# Design review of a minibinder against a Pseudomonas dienelactone hydrolase family protein

Target, a Pseudomonas dienelactone hydrolase family protein: SRGPHRPRRFPGRSFHGTLDTPDPAHARNIKGAVLVLDGASDPLVPREQLPAFAREMTDAGVDWQLTSYGGAVHSFTDPNAKVPGKMHYDARTSRRAFQAMDDLLAEVFA

Starting binder: MRKLRPEPALPALGGLGLMNLRDVAAIVAVRDDDDPDRVVIIILPVPYDPDRTPEELNRDAARLLREVLRRRRRRAA

Predicted complex (target, then binder):
Amino acid sequence: SRGPHRPRRFPGRSFHGTLDTPDPAHARNIKGAVLVLDGASDPLVPREQLPAFAREMTDAGVDWQLTSYGGAVHSFTDPNAKVPGKMHYDARTSRRAFQAMDDLLAEVFA
Amino acid sequence: MRKLRPEPALPALGGLGLMNLRDVAAIVAVRDDDDPDRVVIIILPVPYDPDRTPEELNRDAARLLREVLRRRRRRAA
Repeated sequence: SRGPHRPRRFPGRSFHGTLDTPDPAHARNIKGAVLVLDGASDPLVPREQLPAFAREMTDAGVDWQLTSYGGAVHSFTDPNAKVPGKMHYDARTSRRAFQAMDDLLAEVFA
Repeated sequence: MRKLRPEPALPALGGLGLMNLRDVAAIVAVRDDDDPDRVVIIILPVPYDPDRTPEELNRDAARLLREVLRRRRRRAA
């Protein structure tokens, strides 16, 4: 058998040029993934920055993920952060976030 | 697991929409010295300190991730 086996590409055309363009600052040389670990209650990160980030990553064709952890504030991964409502450690959320990081690293560097 | 090396990300990532996050989040690249084209970028919140540069904050975050990775390697071994 020998039918055509084509994956349908996006109808666009910039999948090849712009996404592979070397940037003197190395952004286009990244051949892996981006993972953002966000505290959903973080008062230091305006919520509109997340969709802006997602749009830029999508437009650039980057393999990206963003996880928002409900209830977590800034510095939720730092055991020394102790300013309630602003910068505070959250042990359970920190474990979940670092587990997600570990899973991604294991996949990419397997 | 391979020997992974977290390091502060290069400033070039700021042109991808990351500039708005770098004042309040660390950007850390994790790569394998034996395959430097393969990289994972981790962006996480770090303690805000107006007296510190983003580069200093990224160094602190890279140190944290190195410790986390060391613990995970013991589980994999």

All structures and binding effects here were computed rather than measured, and they may be mistaken.

1. The first mutant made the change D37N in a binder loop, where the aspartate grazed target K31. Versus the baseline, then the starting design, it was predicted to be an equally good binder. The asparagine grazed K31 too, suggesting that the negative charge contributed little. The change was not kept.

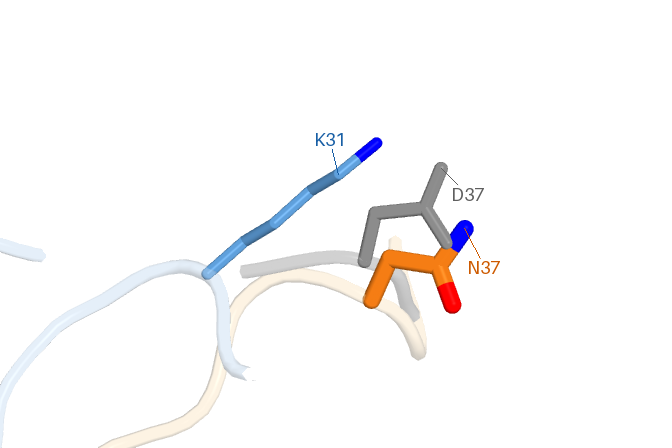
Binder D37N beside target K31, with the old side chain gray, the new one orange and target residues blue. The close-ups each come from a single predicted structure, whose polar contacts are dashed; only those that persist from model to model count as bonds in the text.

2. L13Q and V30A came together. Binder L13, in a loop, rested on target I30, and binder V30, in the second strand, on target L105. Predicted binding deteriorated, and the baseline stood. The mutant could not be placed reliably on the target. Both changes removed nonpolar surface, so either could have been responsible.

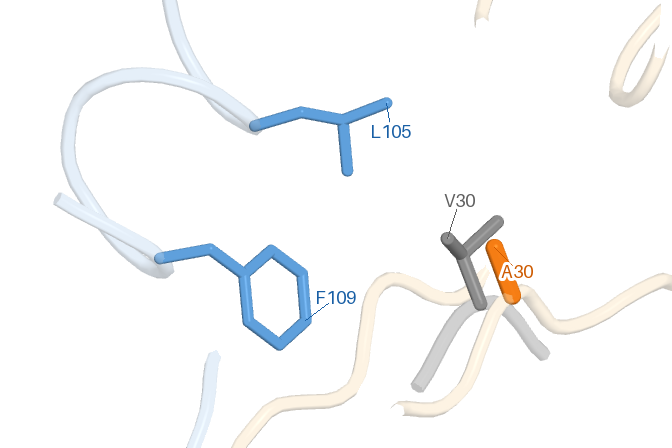
Binder V30A, overlaid on the baseline pose, with target L105 and F109.

3. Next came V24T with I42W. Binder V24, in the first helix, touched target L44 and H74, and its backbone hydrogen-bonded to H74. Binder I42, in the third strand, lay against target L35 and M101. The pair hurt predicted binding badly and was dropped. No dependable pose emerged. Tryptophan may have been too bulky, or threonine too polar, but neither was tested alone.

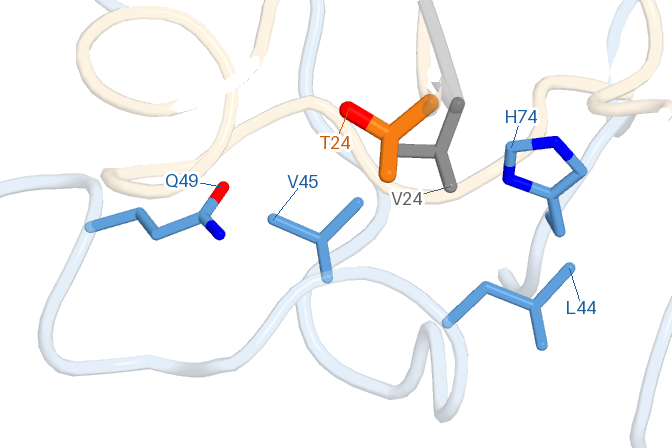
Binder V24T, overlaid on the baseline pose, with target L44, V45, Q49 and H74.

4. The L10V mutant was built from the baseline, shortening a binder loop residue that had no lasting target contact. It was modelled as neither stronger nor weaker and was set aside. Valine found no steady partner either, although the backbone of binder L16 gained a hydrogen bond to target E56.

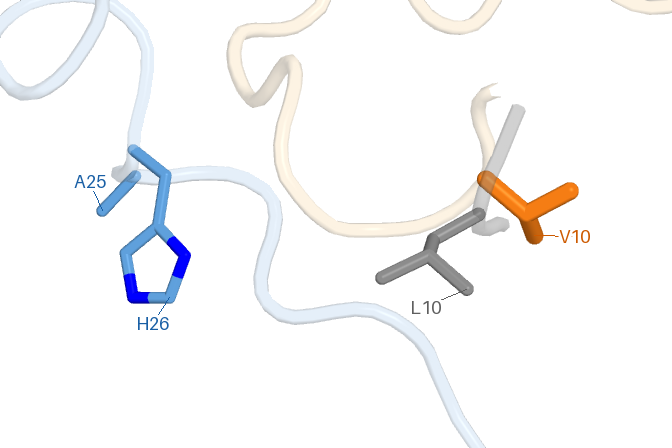
Binder L10V with target A25 and H26.

5. A12Y enlarged a binder loop residue that brushed target H26. By prediction, this mutant might well have bound as tightly as the baseline, which stayed in place. The tyrosine settled against H26, while binder L21 lost touch with target Q49. The added ring contact apparently brought little net benefit.

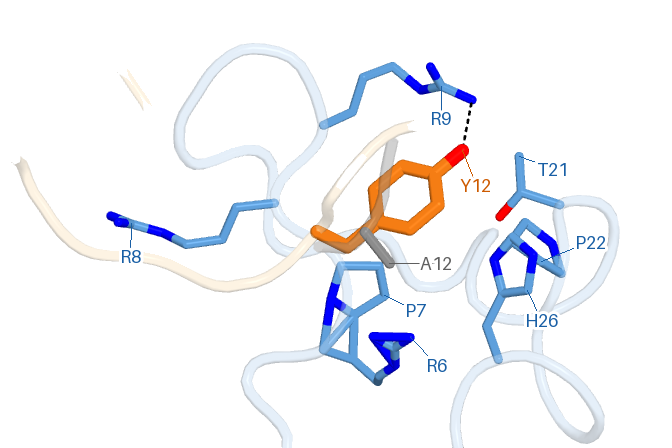
Binder A12Y, with the old binder overlaid on the new pose, among target R6, P7, R8, R9, T21, P22 and H26.

6. M1K was paired with I41S. Binder M1 had no steady partner, while binder I41, in the third strand, leaned on target V34 and made backbone hydrogen bonds with target A33 and L35. Predicted affinity stayed about the same, and neither change was kept. Serine gave up V34 but preserved the backbone bonds. The pose shifted, bringing binder V30, V39 and L44 against target F109, K31 and L37, respectively, and parting binder L16 and L21 from target A27 and Q49. Strand pairing probably mattered more here than the side chain.

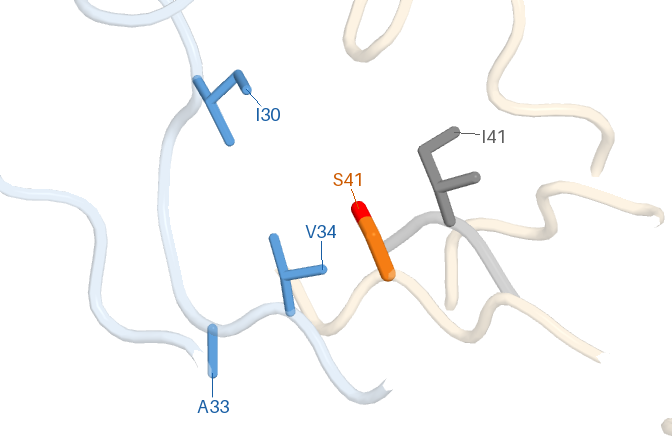
Binder I41S with target I30, A33 and V34.

7. R31L and I43A altered the binder's second and third strands. R31 skimmed target F109, while I43 contacted target V36 and F53 and paired its backbone with target L35 and L37. Versus the baseline, the mutant was predicted to bind about equally well and was not adopted. Leucine still only skimmed F109. Alanine retained V36 and the pairing, which may have sufficed, but lost F53. Binder L21 also left target Q49.

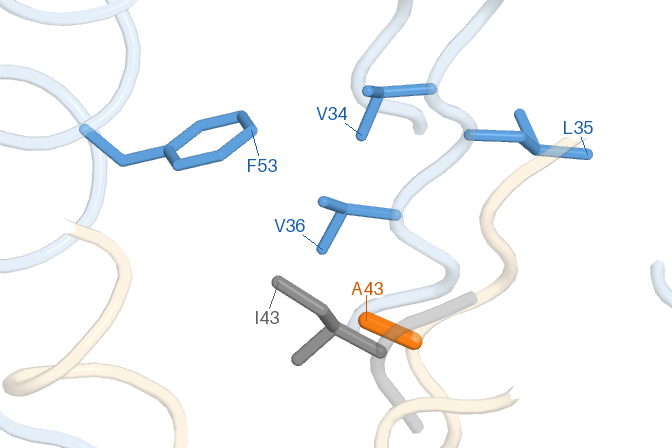
Binder I43A with target V34, L35, V36 and F53.

8. D32Y replaced an aspartate in the binder's second strand that sat against target F109. Predicted binding deteriorated sharply, and the change was discarded. With no trustworthy pose, the cause remained uncertain. An aromatic ring might seem a natural partner for phenylalanine, but it may have crowded a spot that binder L4, R38 and V40 already shared.

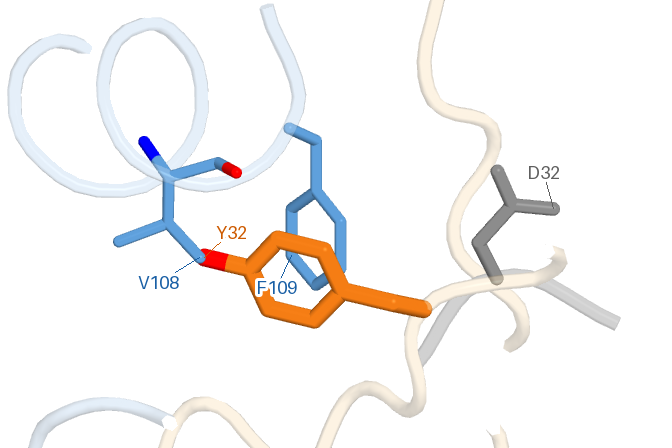
Binder D32Y, overlaid on the baseline pose, with target V108 and F109.

9. M1W returned to the binder's first residue, which had no regular target contact. It did not appreciably alter predicted binding and was not retained. Tryptophan just reached target A106. Binder L16 and L21 lost target A27 and Q49, and binder R72 lost its hydrogen bond to target Q99. Having also accepted lysine, this terminal position seemed permissive.

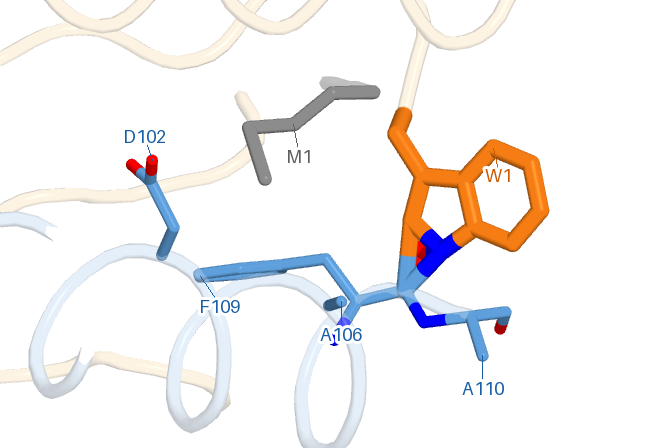
Binder M1W with target D102, A106, F109 and A110.

10. The V68L mutant lengthened a residue in the binder's second helix that rested on target F98. Its computed binding was neither stronger nor weaker, so valine stayed. Leucine met the same ring, suggesting that either aliphatic side chain could cover it.

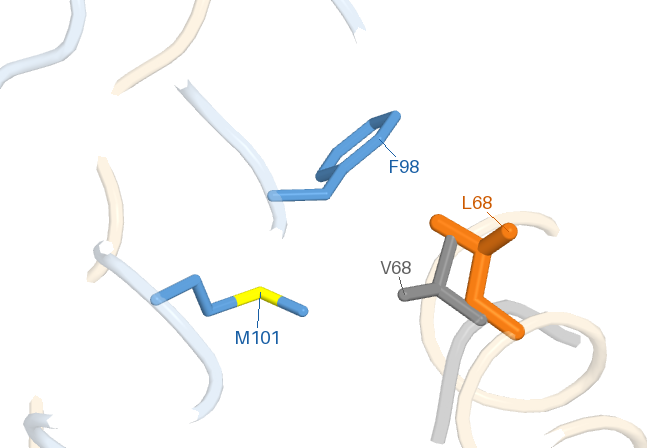
Binder V68L with target F98 and M101.

11. E67R reversed a charge in the binder's second helix, at a position without steady target contact. By prediction, this mutant might well have bound more tightly, and it became the baseline. Arginine made no steady contact either. Elsewhere, binder Y48 met target M87, and binder V24 left target L44. A longer-range electrostatic effect was possible, but the contacts gave no clear explanation.

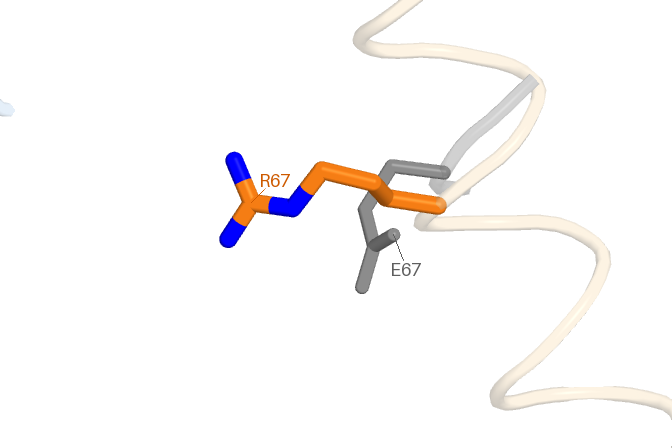
Binder E67R, with no target residue near enough to draw.

12. L16P and L65A were added to the E67R baseline. Binder L16, in the first helix, then touched target A27 and I30, while binder L65, in the second, covered target F98 and M101. Predicted affinity went down, and the pair was rejected. Proline only brushed target D23 and E56, and alanine had no lasting contact. In the shifted pose, binder V24, V30 and L44 gained target L44, F109 and M101, while binder L4 and L21 lost target L105 and Q49. Lost leucine packing was a plausible cause, though the changes were not separated.

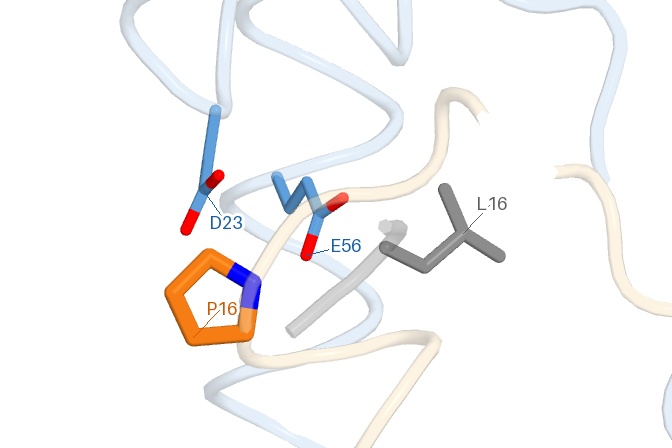
Binder L16P, with the old binder overlaid on the new pose, near target D23 and E56.

13. I43A was then tried alone, trimming the binder side chain that touched target V36 and F53. Versus the baseline, it was predicted to be an equally good binder, and isoleucine stayed. Alanine again kept V36 and the backbone bonds to target L35 and L37 while losing F53, and binder L21 again left target Q49. Reaching F53 from this position appeared dispensable.

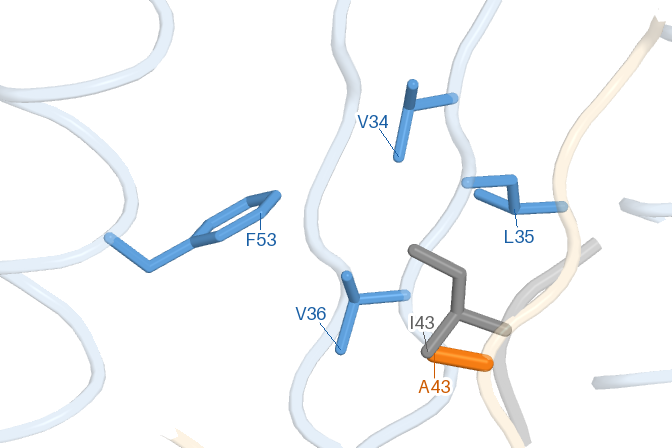
Binder I43A beside target V34, L35, V36 and F53.

14. A26G removed a methyl group from the binder's second strand, at a site with no persistent target contact. Predicted binding improved greatly, and A26G joined E67R in the baseline. Glycine had no steady partner itself, but binder P45 gained hydrogen bonding to target S75, including backbone to backbone. Binder L21 and Y48 lost target Q49 and M87. The extra room or flexibility may have let the P45 loop settle against the target.

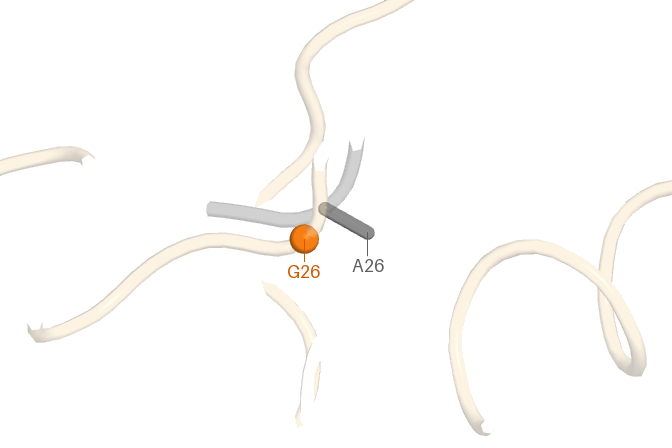
Binder A26G, with no target residue near enough to draw.

15. G15P concerned a loop glycine just before the binder's first helix, in faint contact with target E56. It left predicted binding essentially unchanged, and the baseline stood. Proline had no stable contact, so the loop seemed to tolerate stiffening without profiting from it.

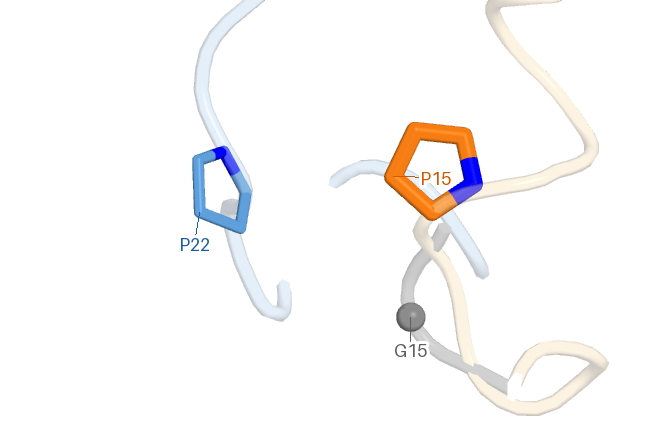
Binder G15P, with the old binder overlaid on the new pose, near target P22.

16. A mutant combining G15P and L16P was built from the baseline, in which binder G15 grazed target E56 and the binder L16 backbone hydrogen-bonded to it. The mutant was modelled as the stronger binder, and both changes were carried forward. The pose shifted, setting binder P15 against target A27 and E56 and binder P16 against target P22. Binder L13 gained target H26, the binder L18 backbone bonded to E56, and binder L21 lost target V45. Adjacent prolines may have fixed the turn in a complementary shape. Context seemed to matter, since G15P alone was neutral and L16P with L65A had fared worse.

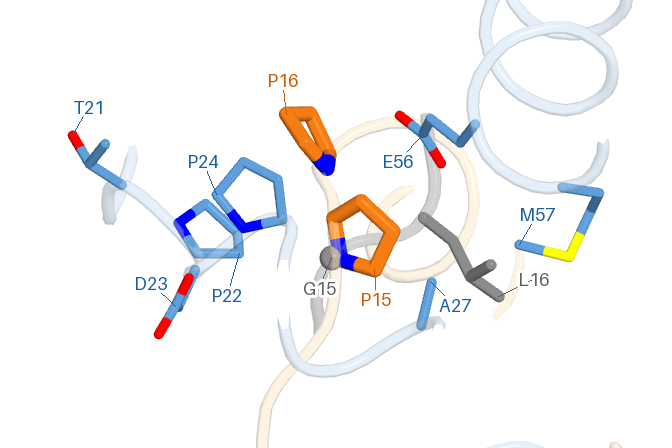
Binder G15P and L16P with target T21, P22, D23, P24, A27, E56 and M57.

17. G17S and M19R both fell in the binder's first helix, where the G17 backbone hydrogen-bonded to target E56 and M19 had no steady partner. By prediction, this mutant might well have bound far less tightly than the baseline, and it was dropped. The pose moved, with the serine backbone bonding to target Q49 instead and the arginine just reaching Q49. Binder V24 regained target L44, but binder L13 and P15 lost target H26 and A27, and binder R2 lost its bond to the target F109 backbone. The turn may have needed glycine, although the arginine could also have been responsible.

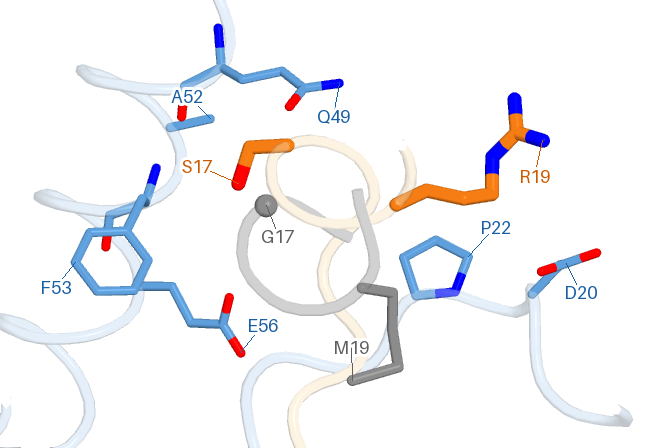
Binder G17S and M19R with target D20, P22, Q49, A52, F53 and E56.

The best design carried G15P, L16P, A26G and E67R. It had a confidently modelled interface and was predicted to bind far better than the start.

Final binder: MRKLRPEPALPALGPPGLMNLRDVAGIVAVRDDDDPDRVVIIILPVPYDPDRTPEELNRDAARLLRRVLRRRRRRAA

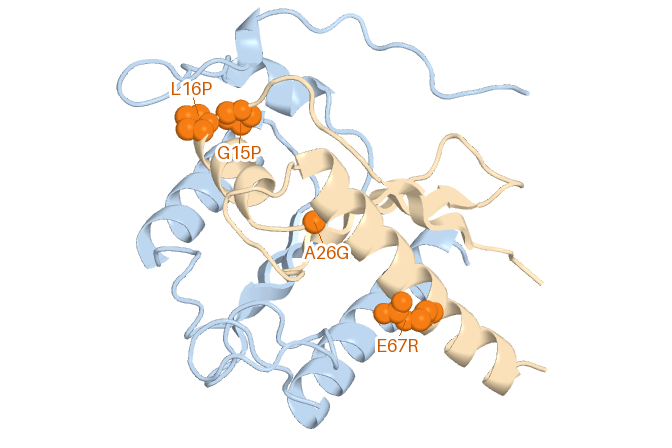
The whole final complex, with the target pale blue, the binder pale orange and side chains that differ from the start as orange spheres.

The predictions favored a binder strand that paired with the target's, joining the backbones of binder V39, I41 and I43 to target A33, L35 and L37. Smaller side chains were tolerated at binder positions 41 and 43. Alongside, medium-sized nonpolar side chains at binder L4, V30, V40, I42, L44, L64, L65 and V68 covered the target's helical face of F98, M101, L104, L105, V108 and F109. Binder R2 and R38 hydrogen-bonded to the backbone at its end, and binder R72 formed a salt bridge with target D102.

The predicted gains arose outside that core. They came with glycine at binder position 26, accompanied by bonding between binder P45 and target S75, with prolines together at binder positions 15 and 16, facing target P22, A27 and E56, and with arginine at binder position 67, for unclear reasons.

The predictions disfavored tyrosine at binder position 32, along with the pairs L13Q with V30A, V24T with I42W, L16P with L65A, and G17S with M19R. Although blame within those pairs was unresolved, they pointed toward keeping glycine at binder position 17 and preserving the nonpolar cover of the target helix, without trimming it to alanine or crowding it with large rings.